Scientist: This site on a bacterial lipoyl-binding domain-containing protein is mostly loops, with acidic side chains scattered among nonpolar ones. How does an antibody cover such a surface while compensating its polar groups for the water they lose? Here are the target and a starting Fv, numbered sequentially along each chain.

Target: MKVVDLTIPDIGDADSIELIQWNFKEGETFAEGDEICDLVTDKATFSLEAPSAGVIQKILIPAKSKVEIGQKAAILEIQEDA

Starting antibody: VH: EVKLVESGGGLVKPGGSLKLSCAASGFTISKYFMSWVRQTPEKRLEWVATIVSSDGKSYSLDSVKGRFTFFRDNARNTLYLQMSSLRSEDTAMYFCSRMGRDLSLDYWGQGTLVTVSS VL: DVLMTQTPLSLPVGLGDQASISCRSSQSLVRSNGTNRLEWYLQKPGQSPKLLIYKASDRFSGVPDRFSGSGSGTDFTLKISRVEAEDLGVYYCFQTYQQPYTFGGGTKLEIK

Computed backbone of the complex, before any changes:
């Protein structure tokens, strides 16, 4: 297991980004590819997907918050390697 | 080659205690979620717990909370299940298993039998 | 808790026949990305369970293509296109959508 930051990705040409909701609570387990949280921009909606099986250690940004590229949204603990 | 070997099962009276071990080889146990699954005499399978972190954080059936403690020894690459206040309904074959990226139980040990009887 | 119901409880077949096993969940197992947290396991006599299918339809490594999984949401099916003697045993469905994770009651595949 390793600890990683879930960060807001560079989504190109968007004026604003909002984190709409979390799809897992702190301590809930997720599988690879699960949508951990949902974002909306002025252009589209999308989700941040889990890179592996893991758990949310801590949520840093509450739902319905404006966010910026590179901002840390959560601390995850995920399975290493594949 | 991934291998899991459970041990420590036996006959114990109600209210008793027992410690199970799961020795892993072919992978590093601290890199994966690990689970305990039990099979009753009626052949029903029941997920018991998943151990999610190196510090021993786990999620388990409510019926075993406060009675079962889950932990691992990374130096020995071994998972442990400490059982206490055992009940007749805890009688089962106990398996450890590794969880894959999709939370699937991709490798299982052979099991160790726990019998709780007067 | 998610209740998993398998039918039939016992399925006698002839070698070479097609077999079909049903699993129904008390609530949807589909995630927002469209994947189903539903798995199939086979326990051969005297052995531990082994993973066959994950995400409802994906075969695990080394599983023959005569095994196929289908379904979504609450209704799932495992099919064996041509039963071989090595396929005999008890089949279990399993969900990892919501803790506590739960198994179906099992379906015993046996010779007529």

Colleague: We can compare each mutant with the running best, initially this Fv. All structures and binding changes here are computed from modelled interfaces, not measured.

Scientist: Heavy-chain Leu103 rests against the target's Phe30 and Ala31. Which way does affinity move with leucine 103 to tyrosine?

Colleague: Sharply downward, in the prediction, so leucine stays. No reliable bound arrangement emerges, which leaves no contacts to inspect. The larger ring may simply not fit.

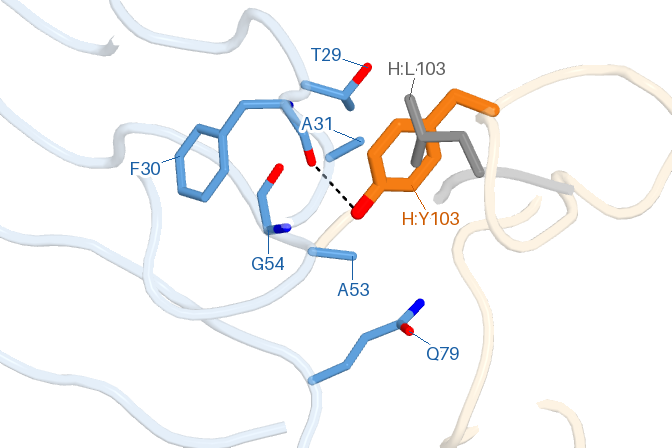
Heavy-chain leucine 103 to tyrosine, with the old side chain gray, the new one orange, and target Thr29, Phe30, Ala31, Ala53, Gly54 and Gln79 blue. Only one of the repeated predictions is pictured each time, with dashes for its possible hydrogen bonds; the text counts only contacts that most of the models share.

Scientist: Light-chain Asn33 hydrogen-bonds to the backbone of target Gly33 and lies against Glu35. Should asparagine 33 to serine be avoided?

Colleague: Yes, predicted binding drops. Serine still touches target Glu35 but loses the backbone bond, probably because it is too short to reach.

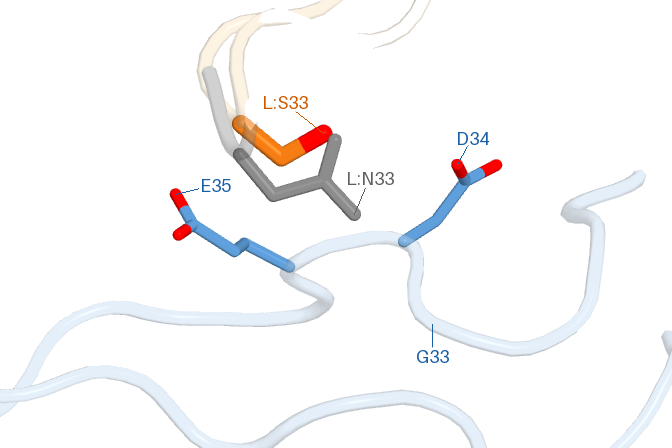
Light-chain asparagine 33 to serine, beside target Gly33, Asp34 and Glu35.

Scientist: Light-chain Gln99 only grazes target Thr29. If the glutamine 99 to threonine mutant were built, would it beat the running best?

Colleague: Probably not; they are predicted to be about even, and glutamine is retained. Threonine makes no lasting contact, suggesting that the original touch contributes little.

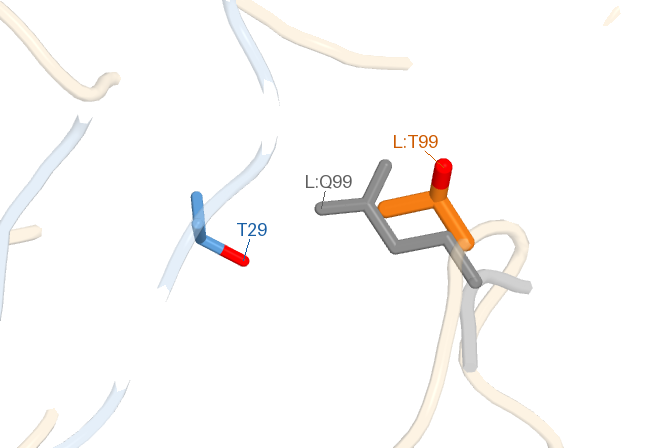
Light-chain glutamine 99 to threonine, near target Thr29.

Scientist: Light-chain Arg31 lies against target Phe24 and Asp34, forming a salt bridge with the latter. Where does arginine 31 to leucine take affinity?

Colleague: Far downward, by prediction, and the complex cannot be placed with confidence. Arginine offers both a long surface for packing and a positive tip for the carboxylate. Leucine is shorter and uncharged, so it likely gives up an anchor.

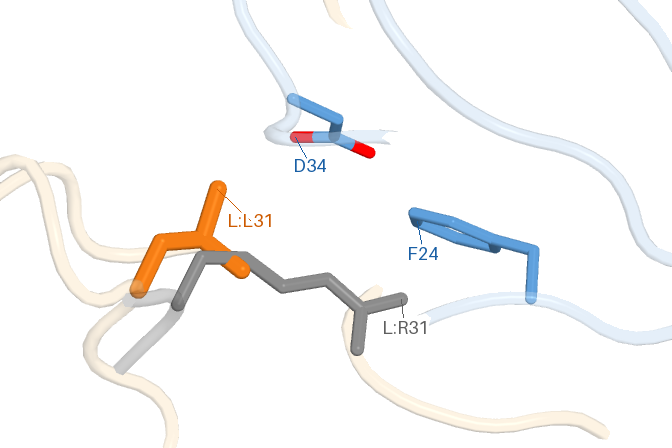
Light-chain arginine 31 to leucine, with target Phe24 and Asp34.

Scientist: Light-chain Tyr101 hydrogen-bonds to target Thr29. Is tyrosine 101 to glycine a change to avoid?

Colleague: Yes, modelled binding weakens. Glycine has no stable contact, and packing disappears between heavy-chain Lys31 and target Glu80, light-chain Arg31 and target Asp34, and light-chain Arg37 and target Ala31. Heavy-chain Leu103 does gain contact with target Thr29. Such scattered effects suggest that the ring helps set how the antibody sits.

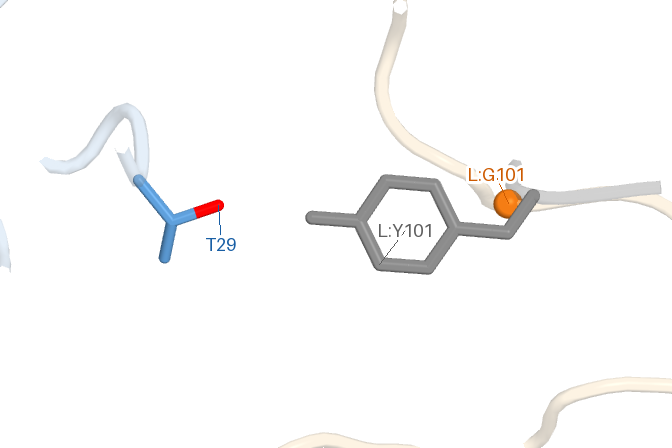
Light-chain tyrosine 101 to glycine, near target Thr29.

Scientist: Heavy-chain Gly100 just brushes target Ala53 and Gln79. Would a glycine 100 to leucine mutant outdo the running best?

Colleague: Probably not; it is expected to fall far short, with no dependable model of the complex. The loop may need a backbone shape that favors glycine, or lack room for a side chain.

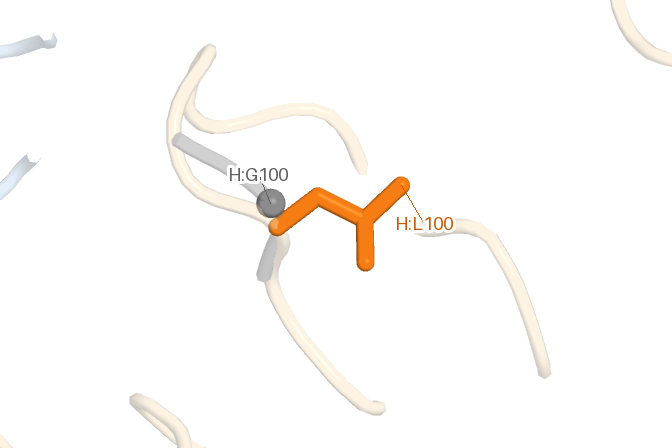
Heavy-chain glycine 100 to leucine, with no target residue close enough to draw.

Scientist: Heavy-chain Tyr32 makes glancing contact with target Met1 and Gln79. Which direction does affinity move with tyrosine 32 to arginine?

Colleague: Downward, as computed. Yet arginine packs against target Gln79 and hydrogen-bonds to it, and the backbone of heavy-chain Gly100 gains a bond to that residue too. These contacts don't explain the loss, a reminder that extra hydrogen bonds need not bring a net gain.

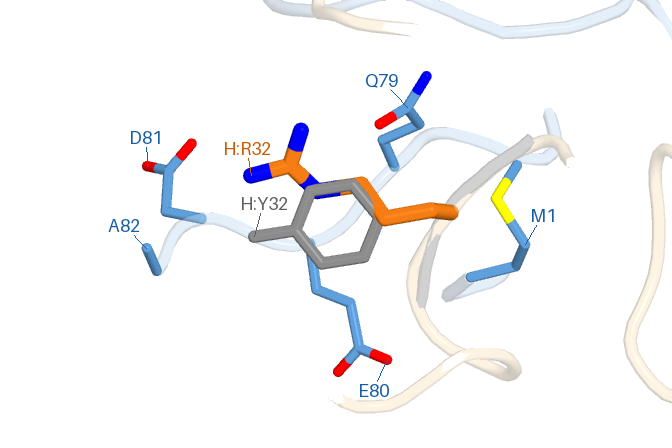
Heavy-chain tyrosine 32 to arginine, among target Met1, Gln79, Glu80, Asp81 and Ala82.

Scientist: Back to light-chain Asn33, with its bond to the target's Gly33 backbone and its contact with Glu35. Should we steer clear of asparagine 33 to leucine?

Colleague: Yes, predicted binding falls steeply. Leucine touches target Glu35 and Glu49, but its side chain cannot hydrogen-bond. Both replacements lose the backbone bond, and leucine may pay extra for putting hydrocarbon beside carboxylates.

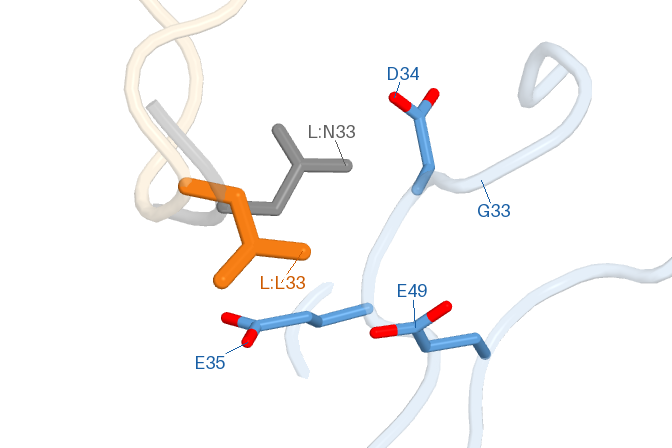
Light-chain asparagine 33 to leucine, with target Gly33, Asp34, Glu35 and Glu49.

Scientist: Heavy-chain Asp102 scarcely reaches target Ala31 and Glu32. Assuming the aspartate 102 to glutamine mutant were built, would it beat the running best?

Colleague: Most likely, yes. It is predicted to bind better and becomes the running best. Glutamine hydrogen-bonds to the backbone of target Glu32, although light-chain Arg37 loses contact with target Ala31. The longer, neutral amide plausibly helps both by reaching the backbone and by removing a negative charge near an acidic residue.

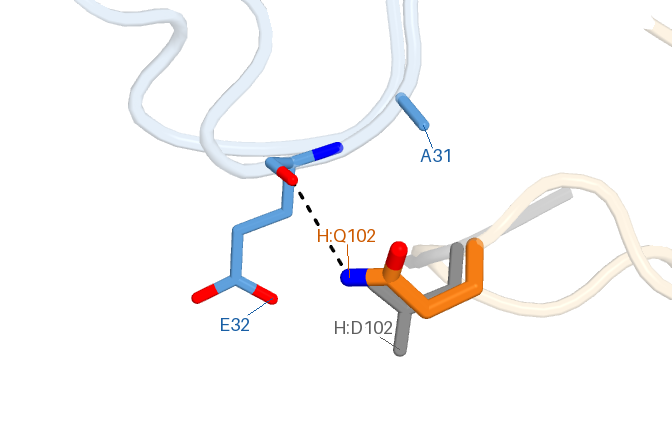
Heavy-chain aspartate 102 to glutamine, beside target Ala31 and Glu32.

Scientist: In that design, heavy-chain Leu103 still sits against target Phe30 and Ala31. Which way does leucine 103 to threonine send affinity?

Colleague: A long way down, in the model. Threonine touches target Thr29 and Ala31 but not Phe30. Heavy-chain Arg101 and Ser54 lose their backbone bonds to target Glu32 and Glu77, respectively, and heavy-chain Phe33 trades target Ala53 for Val55. New contacts, including a bond from light-chain Arg31 to the target's Asn23 backbone, apparently don't compensate. With tyrosine also faring badly, this spot seems to need leucine's size and nonpolar character.

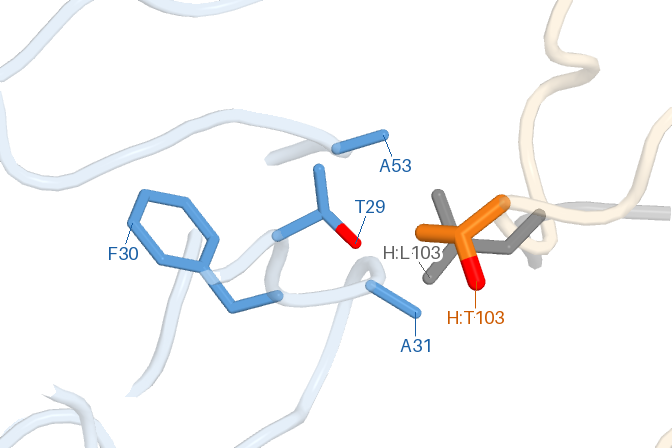
Heavy-chain leucine 103 to threonine, with target Thr29, Phe30, Ala31 and Ala53.

Scientist: Heavy-chain Ser30 hydrogen-bonds to target Met1, backbone to backbone. Should serine 30 to lysine be avoided?

Colleague: Not necessarily; it is predicted to be neutral, and serine stays. Lysine makes the same bond, presumably because that interaction doesn't involve the side chain.

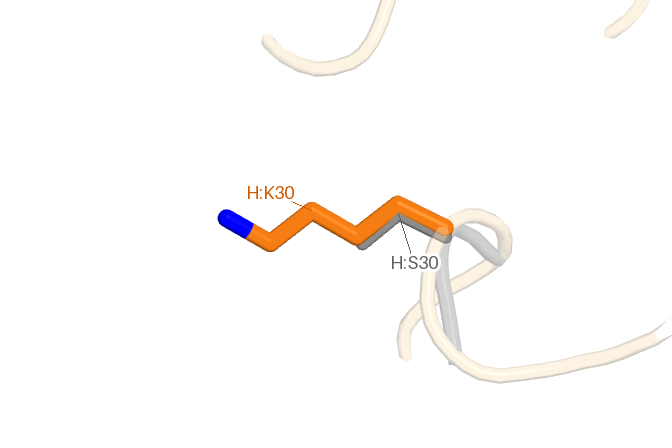
Heavy-chain serine 30 to lysine, with no target residue within drawing range.

Scientist: Heavy-chain Val52 lightly touches target Met1, Thr29 and Val55. Would a valine 52 to phenylalanine mutant bind better than the running best?

Colleague: Probably not; the model puts them about level, so valine remains. The ring settles against target Val55, but heavy-chain Tyr59 stops packing against target Gly27, and light-chain Tyr101 loses its bond to target Thr29. The gain and losses may cancel.

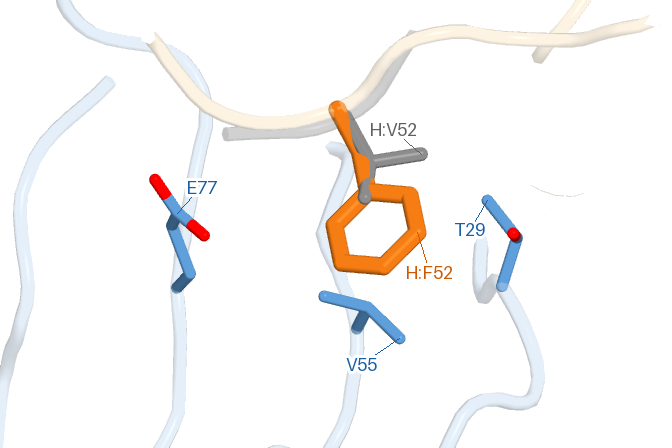
Heavy-chain valine 52 to phenylalanine, near target Thr29, Val55 and Glu77.

Scientist: In the running best, heavy-chain Tyr32 leans on target Gln79. Where does affinity go with tyrosine 32 to isoleucine?

Colleague: Upward, by prediction, and the change is carried forward. Isoleucine contacts both Gln79 and Ala82 of the target. Heavy-chain Phe27 and Lys31 also reach that alanine, and heavy-chain Phe33 reaches the glutamine, while light-chain Arg31 loses its packing against target Asp34. A compact side chain may let the target's tail nestle closer than either tyrosine or arginine allows.

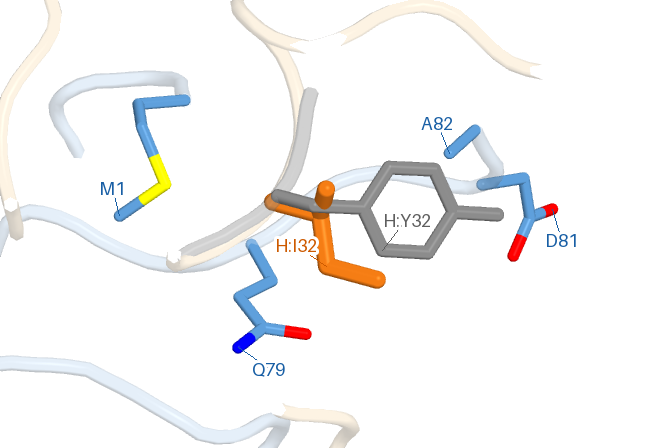
Heavy-chain tyrosine 32 to isoleucine, among target Met1, Gln79, Asp81 and Ala82.

Scientist: Heavy-chain Met99 hydrogen-bonds through its backbone to target Gln79. Is methionine 99 to threonine one to avoid?

Colleague: Yes, computed binding drops. The backbone bond survives, and heavy-chain Val52 even gains packing against target Val55, so the contacts leave this result unexplained.

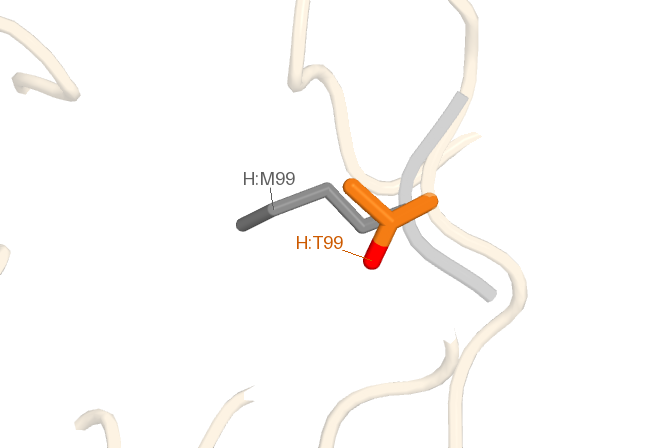
Heavy-chain methionine 99 to threonine, with no target residue near enough to show.

Scientist: Light-chain Tyr97 has no persistent contact with the target. If built, would a tyrosine 97 to phenylalanine mutant overtake the running best?

Colleague: Probably not; they are expected to bind about equally, and tyrosine is kept. Phenylalanine doesn't engage the target either, so the hydroxyl appears to matter little to the interface.

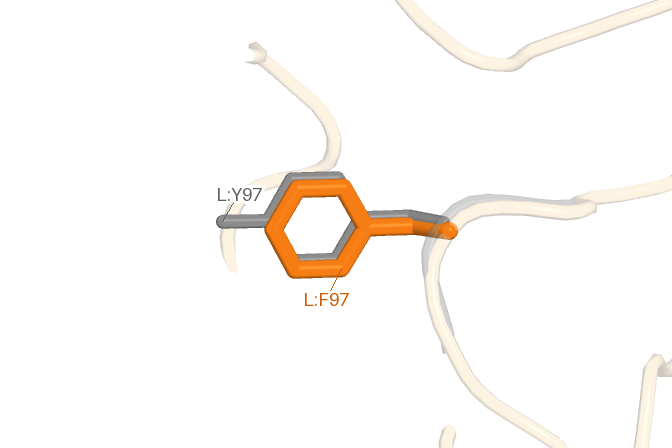
Light-chain tyrosine 97 to phenylalanine, with no target residue close enough to appear.

Scientist: Heavy-chain Tyr59 hydrogen-bonds to the backbone of target Gly27 and rests against that residue and target Val55. Which direction does affinity move with tyrosine 59 to histidine?

Colleague: Upward, in the prediction, making this the running best. Histidine gives up that packing but keeps the backbone bond and adds a hydrogen bond to target Thr29. Its smaller ring, with two nitrogens available for bonding, probably suits this polar stretch of strand.

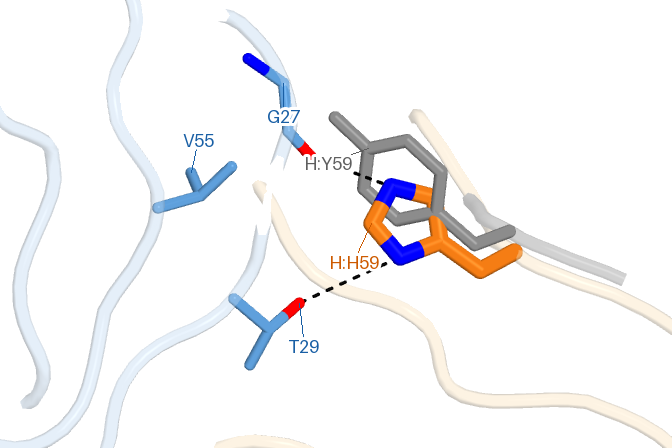
Heavy-chain tyrosine 59 to histidine, beside target Gly27, Thr29 and Val55.

Scientist: Which design comes out best overall?

Colleague: The one combining three heavy-chain changes: aspartate 102 to glutamine, tyrosine 32 to isoleucine and tyrosine 59 to histidine. Its interface is confidently modelled, and it is predicted to bind far better than the start.

Final antibody: VH: EVKLVESGGGLVKPGGSLKLSCAASGFTISKIFMSWVRQTPEKRLEWVATIVSSDGKSHSLDSVKGRFTFFRDNARNTLYLQMSSLRSEDTAMYFCSRMGRQLSLDYWGQGTLVTVSS VL: DVLMTQTPLSLPVGLGDQASISCRSSQSLVRSNGTNRLEWYLQKPGQSPKLLIYKASDRFSGVPDRFSGSGSGTDFTLKISRVEAEDLGVYYCFQTYQQPYTFGGGTKLEIK

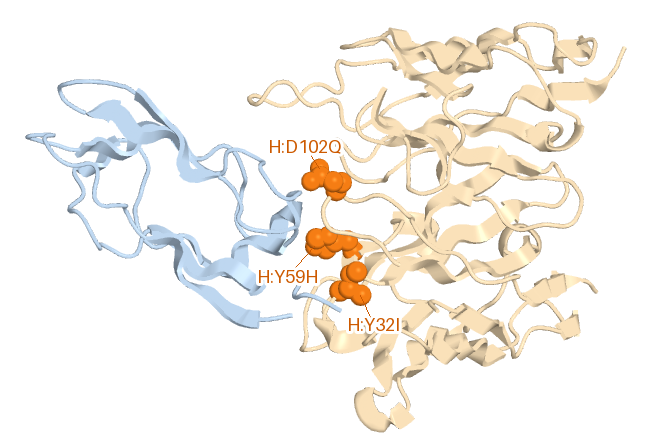
The whole final complex, with the target pale blue, the antibody pale orange, and side chains that differ from the start as orange spheres.

Scientist: So what does this target want from a binder?

Colleague: The predictions favor hydrogen bonds to its backbone, supported by well-placed positive charges. Heavy-chain His59, heavy-chain Gln102 and light-chain Asn33 offer polar side chains that reach the backbone at target Gly27, Glu32 and Gly33, respectively. Light-chain Arg31 forms a salt bridge with target Asp34. Heavy-chain Arg101 does likewise with target Glu32 and Asp81, though no mutant tests it.

They also favor nonpolar side chains of moderate size: heavy-chain Leu103 against target Thr29, Phe30 and Ala31, and heavy-chain Ile32 against target Gln79 and Ala82. Heavy-chain Phe33, also untested, supplies broad aromatic packing.

They argue against tyrosine or threonine at heavy-chain 103, against returning the acid to heavy-chain 102, and against giving up light-chain Arg31 or Asn33. Heavy-chain Gly100 and Met99 are worth keeping despite their sparse contacts, as is light-chain Tyr101, although its hydrogen bond is absent from the final model. Finally, avoid adding positive charge merely because the target is acidic: in the predictions, lysine at heavy-chain 30 gains nothing, and arginine at heavy-chain 32 weakens binding.